Target, a cupin domain-containing protein from an unclassified Bradyrhizobium: MNLDRSVSLLSRAPVIRTDDPEAMEHALRTVYGATGFAVTKADGFQGVGNYLQLTNIGLGFCAYGGARAVVKFPESDFARLQIGLKGSALTVLNRTAIAITERQSCIVAPGEPNRIVFEPGYEQLILRISARALEQTLTT

Starting minibinder: MKFYFVFEYDDDYDDEEIERILSLDDDDDDDVEFYKKYIGAVIAAILKIISDDDFDDDDEEKLENLIQKLLKVPKKLYESQ

A model of the two together, with the target as the first chain:
């Protein structure tokens, strides 16, 4: 990857930058639709969240700095393409867990709740892809 | 029917190599290393669009096309095996 991964993506569309996990949880719940957030290792917490909504695709950048955290998301009507930018995470679905790294990403179909375990230093980009955009892709 | 797809890929491409790899969309090559390069180039192209400060709704169709390329790769790998 040629991109400078140390620079947060979508910095022109900031939602939150905070060292307070409670403020981050509020933003995750109100902007990102999270249903849970827990910090299991708070040393070096530095929350950054950016979010840009296009017509059919929502784009979110998230990082928590040196902290380890778990975020939960509910059933949704969009697919999620999750791209690891730095470090590693574990995306946990009902029946499986998917490692996310700089060299391994996933797309999850609509309808399934999930949780993401952020290891320290993990940074990610999520593309929320509407069912309409998915339908258009399949029909062409 | 799977409800998720996992993409494993290489990630050390510059702009010129991304364009070159994407132009090689050749069905005659069922090499696993080719598909790792191809997936990596698609992901890199997505990230390049999103990292541009001028990125807007006009680029959304480009993102949709790149996502479509990702969704087709698992089918190609499966059919070649």
């Amino acid at each position: 990857m040629n991109l400078d991964r140390s620079v947060s993506l979508l910095s022109r569309a900031p939602v939150i930058r905070t060292d307070d996990p409670e403020a981050m949880e509020h933003a995750l719940r109100t902007v990102y639709g999270a249903t849970g957030f827990a910090v299991t290792k708070a040393d070096g917490f530095q929350g950054v969240g950016n979010y840009l909504q296009l017509t059919n695709i929502g784009l979110g950048f998230c990082a928590y700095g040196g902290a380890r955290a778990v975020v939960k998301f509910p059933e949704s009507d969009f697919a999620r393409l999750q791209i690891g930018l730095k470090g590693s995470a574990l995306t946990v679905l009902n029946r499986t867990a998917i490692a996310i790294t700089e060299r391994q990403s996933c797309i999850v179909a609509p309808g399934e709740p999930n949780r993401i375990v952020f290891e320290p230093g993990y940074e990610q980009l999520i593309l929320r892809i509407s069912a309409r955009a998915l339908e258009q892709t399949l029909t062409t | 029917m799977k409800f998720y797809f996992v993409f494993e890929y290489d990630d050390d491409y510059d702009d010129e190599e991304i364009e070159r790899i994407l132009s090689l969309d050749d069905d005659d090559d069922d090499d696993v290393e080719f598909y790792k390069k191809y997936i990596g180039a698609v992901i890199a192209a997505i990230l390049k669009i999103i990292s541009d400060d001028d990125f807007d709704d006009d680029d959304e169709e480009k993102l949709e096309n790149l996502i479509q390329k990702l969704l087709k790769v698992p089918k190609k790998l499966y059919e070649s095996q």

The binder's strand pairs with the target strand around S105 and I107, while its second and third helices cover a hydrophobic surface that includes target L59, I83 and L127. Nothing here was measured: structures and outcomes alike are computed predictions. Each variant is compared with the parent sequence, the best design so far.

How does D14E+D15Y+F55Y fare? Neither aspartate has a steady target contact, while binder loop residue F55 rests against target L52, L54 and L59.

Result: It ranks far lower. The binder shifts, and Y55 lies against target L10 and R12 instead. The added hydroxyl may suit the leucine patch poorly.

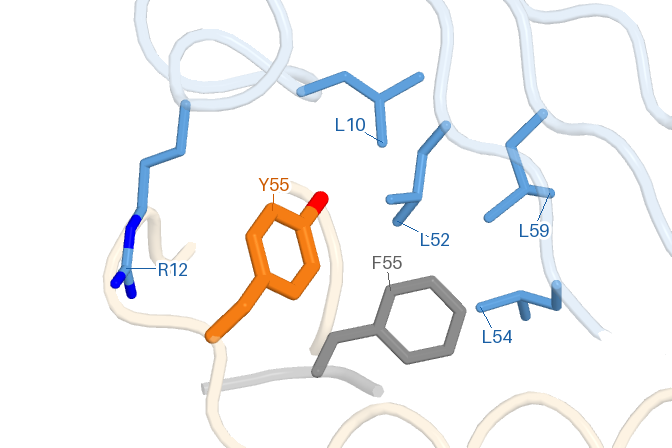
F55Y near target L10, R12, L52, L54 and L59, with the old side chain gray, the new one orange and target residues blue. Here and below, any dashes link polar atoms that lie close in one sampled model; only those that persist from model to model count as bonds in the text.

What follows from F7M+D11I+E64R? Binder strand residue F7 touches target C106 and I107, loop residue D11 forms a salt bridge with target R103 close to E102, and helical E64 hydrogen-bonds to target N56.

Result: This variant ranks higher and becomes the parent sequence. M7 keeps the strand pairing and adds packing against target S105, while I11 and R64 only graze the target. Methionine's flexibility or relief of repulsion from target E102 could explain the gain.

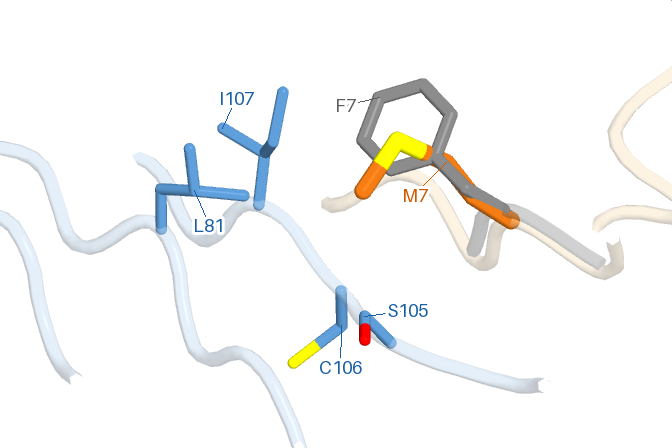
F7M beside target L81, S105, C106 and I107.

What does Y9Q+E60I do? Binder Y9, just past the strand, lies along target R103 to S105, and E60, in the third helix, hydrogen-bonds to the backbone of target T55, N56 and I57.

Result: The design ranks far lower. Q9 retains hydrogen bonds to target R103 and S105, but I60 merely brushes target L54. Isoleucine's side chain cannot form glutamate's hydrogen bonds, which probably contributes.

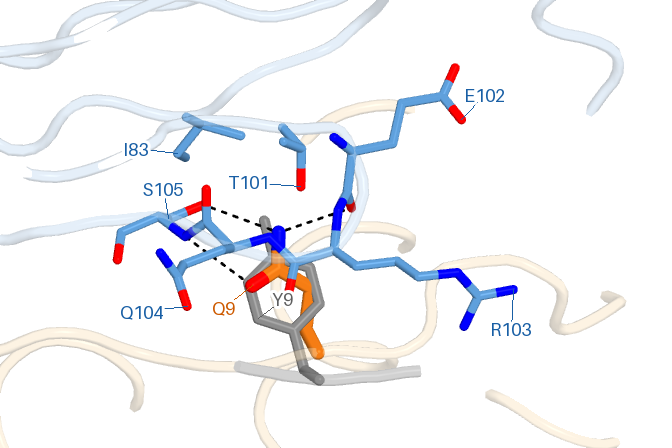
Y9Q with target I83 and T101 to S105.

Does F3P+K75F change the ranking? Both are binder loop positions: F3 touches target A109 and bonds to its backbone, while K75 has no steady partner.

Result: The rank is about the same, and the parent sequence stays. P3 preserves the backbone bond, suggesting that the aromatic ring is dispensable.

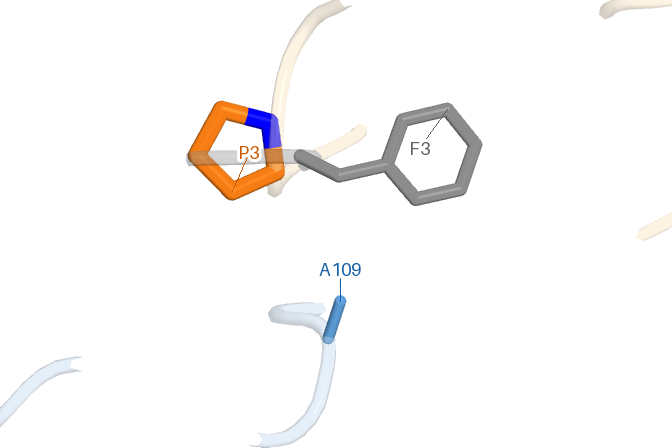
F3P next to target A109.

Where does D15P+L47V land? Binder D15, in the first helix, makes no lasting target contact, and L47, in the second, meets target I83 and L85.

Result: It ranks higher, and both substitutions are carried forward. V47 keeps the same partners, P15 has none, and binder I46 now reaches target L127. The smaller valine may let the helix settle better, though neither substitution is tested alone.

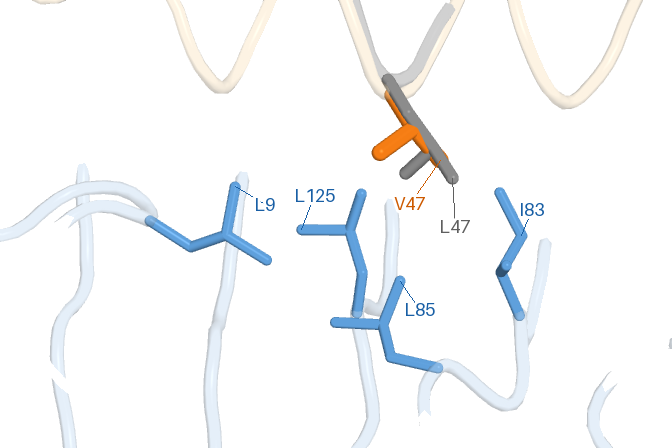
L47V among target L9, I83, L85 and L125.

What happens with Y9Q+I50L? Binder Y9 lies along target E102 to S105, and I50, in the second helix, nestles among target L10, L59, L125 and L127.

Result: The pair ranks far lower. Q9 loses the backbone pairing with target R103, and L50 keeps only target L59 and L125. Both the missing ring and leucine's different branching may loosen the fit.

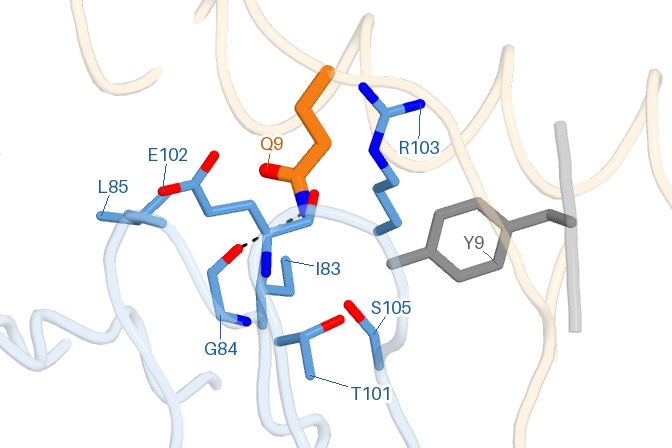
Y9Q near target G84, E102, R103 and S105, with the old binder overlaid on the new pose.

How does F3P+E8Q+Q68T compare? Binder F3 pairs with target A109, strand residue E8 skims target R103 and Q104, and helical Q68 hydrogen-bonds to target T137 and T140.

Result: It ranks about level and is not adopted. P3 keeps its backbone bond, Q8 gains a hydrogen bond to target Q104, and T68 touches target T137 without the former bonds. Gains and losses may cancel.

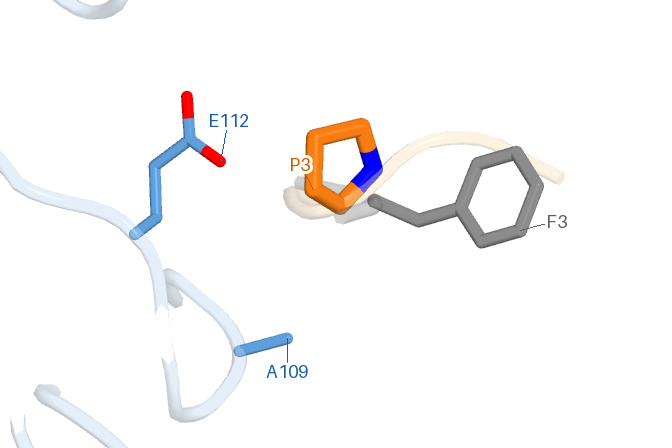
F3P with target A109 and E112.

What is the effect of E8W+Y9W? Binder E8 has only light contact with the target, whereas Y9 both packs and hydrogen-bonds along target E102 to S105.

Result: This variant ranks far lower. W8 rests on target Q104, but W9 hardly reaches target R103. Adjacent bulky rings may be hard to fit at the strand's end.

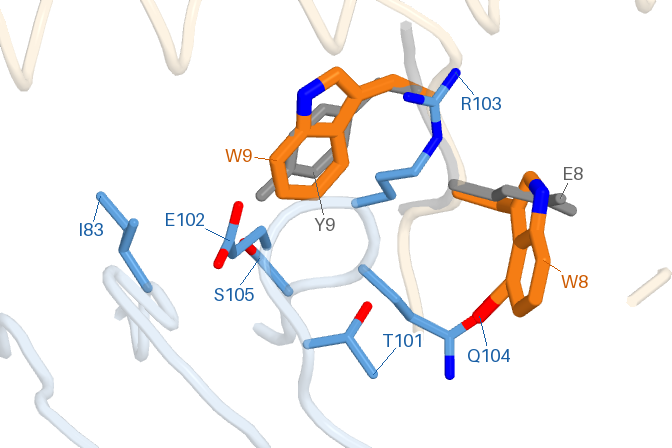
E8W+Y9W beside target I83 and T101 to S105.

What about Y4F+F5T in the binder's strand? Y4 sits against target L93, T96, I98 and V108, and F5 pairs with the backbone of target I107.

Result: The ranking is essentially unchanged, so the parent sequence stands. Those contacts all persist, suggesting that neither the Y4 hydroxyl nor the F5 ring is needed.

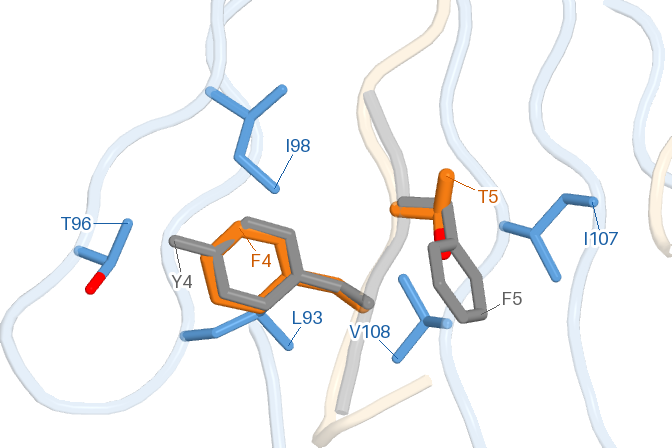
Y4F+F5T with target L93, T96, I98, I107 and V108.

How does Y9Q+I50L+K72R perform? Binder Y9 lines target E102 to S105, I50 sits in the target's leucine cluster, and helical K72 grazes target T140.

Result: It ranks far lower. Q9 keeps the backbone pairing this time and R72 remains peripheral, but L50 touches only target L125. Poorer hydrophobic packing is a plausible cause.

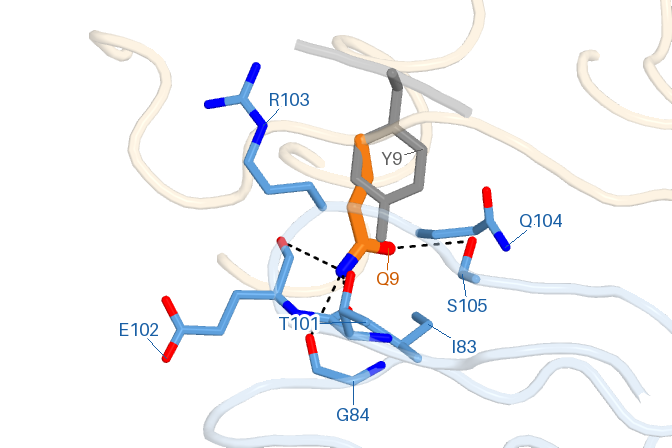
Y9Q near target I83, G84 and T101 to S105.

And E8Q+Y9Q+I50L? Here the same substitutions at binder Y9 and I50 accompany one at E8, which skims target R103 and Q104.

Result: Again the rank is far lower. Q8 hydrogen-bonds to target Q104, but Q9 packs only against target R103, and L50 loses target L10 and L127. The extra bond apparently cannot offset the lost packing.

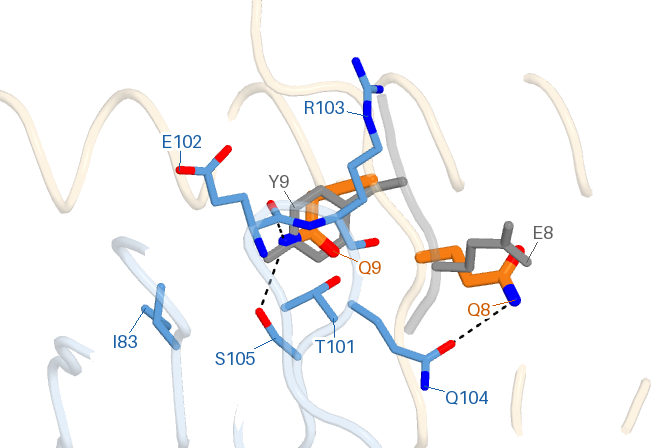
E8Q+Y9Q beside target I83 and T101 to S105.

What comes of F3P+S51A+F55L? Binder F3 pairs with target A109, helical S51 brushes target L9, and F55 contacts target L10, L52, L54 and L59.

Result: The variant ranks far lower and cannot be placed reliably on the target, so contacts offer no explanation. Since F3P is tolerated elsewhere and S51 is peripheral, losing the F55 ring is the likeliest cause.

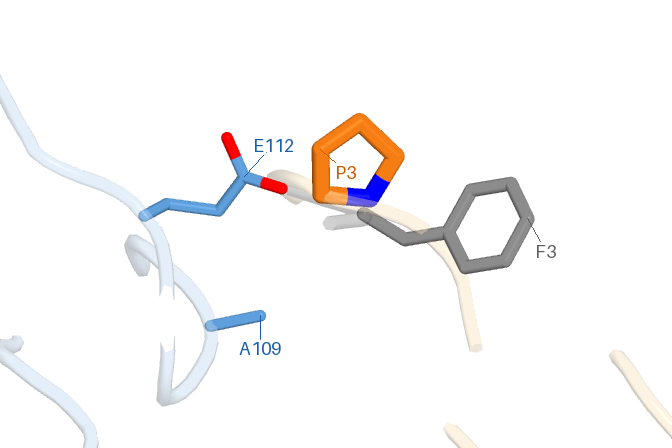
F3P near target A109 and E112.

Where does F5I+Y9W+I43M rank? Binder F5 pairs with target I107, Y9 runs along target E102 to S105, and I43, in the second helix, touches target I83.

Result: Far lower. I5 keeps its pairing and M43 adds target L81, while W9 loses contact with target E102 and the hydrogen bond to S105. Tryptophan may be a poor substitute for tyrosine here, although these modest changes do not fully explain the drop.

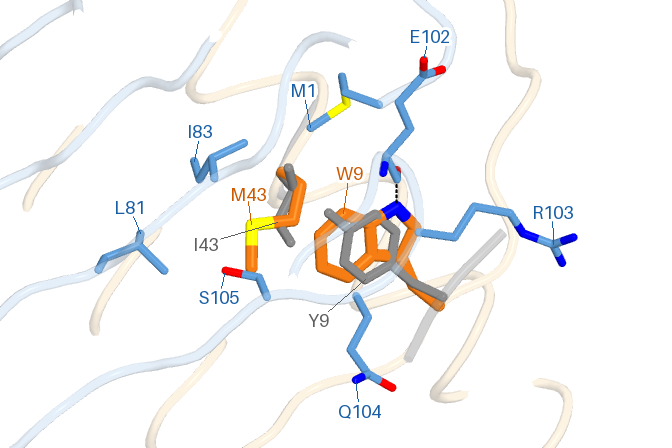
Y9W+I43M with target L81, I83 and E102 to S105.

How does I46K+I50W fare in the binder's second helix? Both isoleucines touch target L127, and I50 also meets target L10, L59 and L125.

Result: It ranks far lower, with no dependable binding arrangement predicted. A charge and a bulky ring probably fit this leucine surface badly.

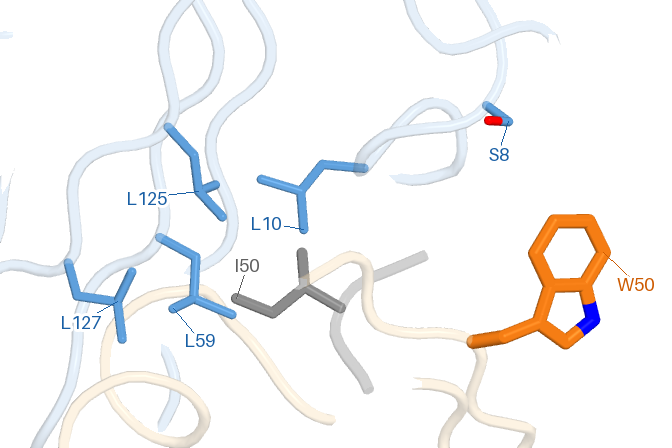
I50W overlaid on the earlier design's pose, near target S8, L10, L59, L125 and L127.

What does Y9N+E60I bring? Binder Y9 covers target E102 to S105, and E60 bonds to the target backbone from T55 to I57.

Result: The combination ranks far lower. N9 makes hydrogen bonds but no longer packs, and I60 touches only target L54. Losing both ring packing and glutamate's bonds likely matters.

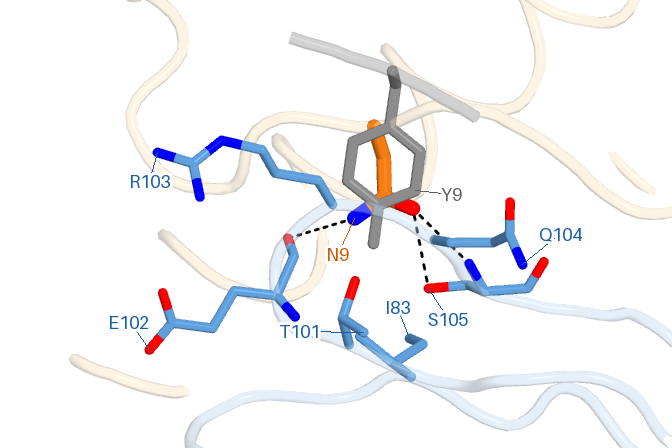
Y9N beside target I83 and T101 to S105.

What happens with E60K+L71F in the binder's third helix? E60 engages target L54 to I57, and L71 touches target L138.

Result: The design ranks far lower, and the binder shifts. K60 only grazes target L54, while F71 meets target I129. Lysine cannot accept hydrogen bonds as glutamate does, and the larger F71 may add to the displacement.

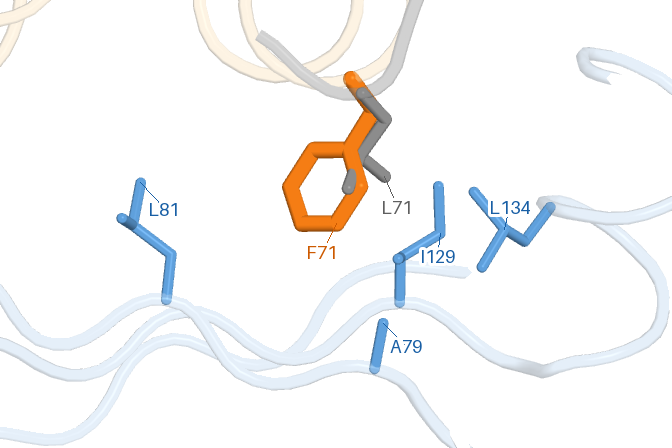
L71F near target A79, L81, I129 and L134, with the old binder overlaid on the new pose.

How does M7I+E60H+K72E compare? Binder M7 lies against target S105 to I107, E60 bonds to target T55 to I57, and K72 brushes target T140.

Result: It ranks far lower. I7 keeps its backbone bond but packs only against target I107, H60 loses the hydrogen bonds, and E72 skims target T137. The loss at position 60 is again a likely contributor.

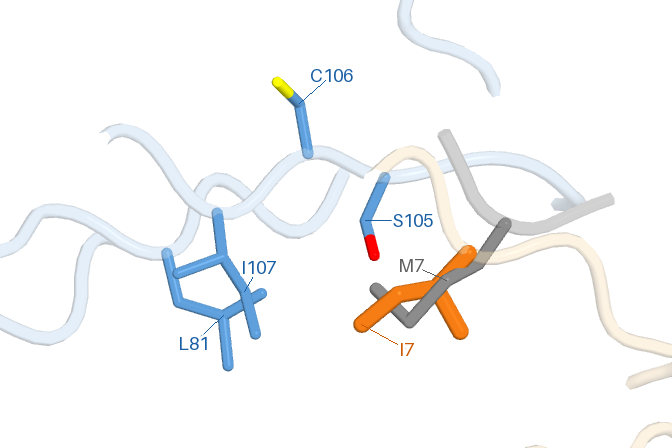
M7I with target L81, S105, C106 and I107.

The best design overall carries F7M+D11I+D15P+L47V+E64R and ranks higher than the start: MKFYFVMEYDIDYDPEEIERILSLDDDDDDDVEFYKKYIGAVIAAIVKIISDDDFDDDDEEKLRNLIQKLLKVPKKLYESQ

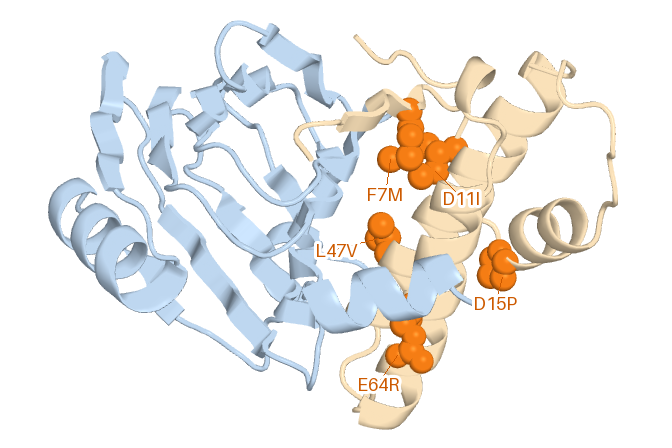
The final complex, with the target pale blue, the binder pale orange and side chains that differ from the start as orange spheres.

The predictions favor a binder whose backbone pairs with target R103, S105, I107 and A109, with an aromatic ring at binder position 4, methionine at 7 and tyrosine at 9. Binder positions 3 and 5 act mainly through their backbones and tolerate the proline and threonine tried there, respectively. Against the target's hydrophobic surface, the favored binder has aliphatic residues at 43, 46 and 47, isoleucine at 50 and phenylalanine at 55, with glutamate at 60 bonding to the target backbone from T55 to I57.

The predictions argue against replacing binder Y9, I50, F55 or E60, even with similar residues. Every variant that does so ranks far lower, although each also carries other substitutions.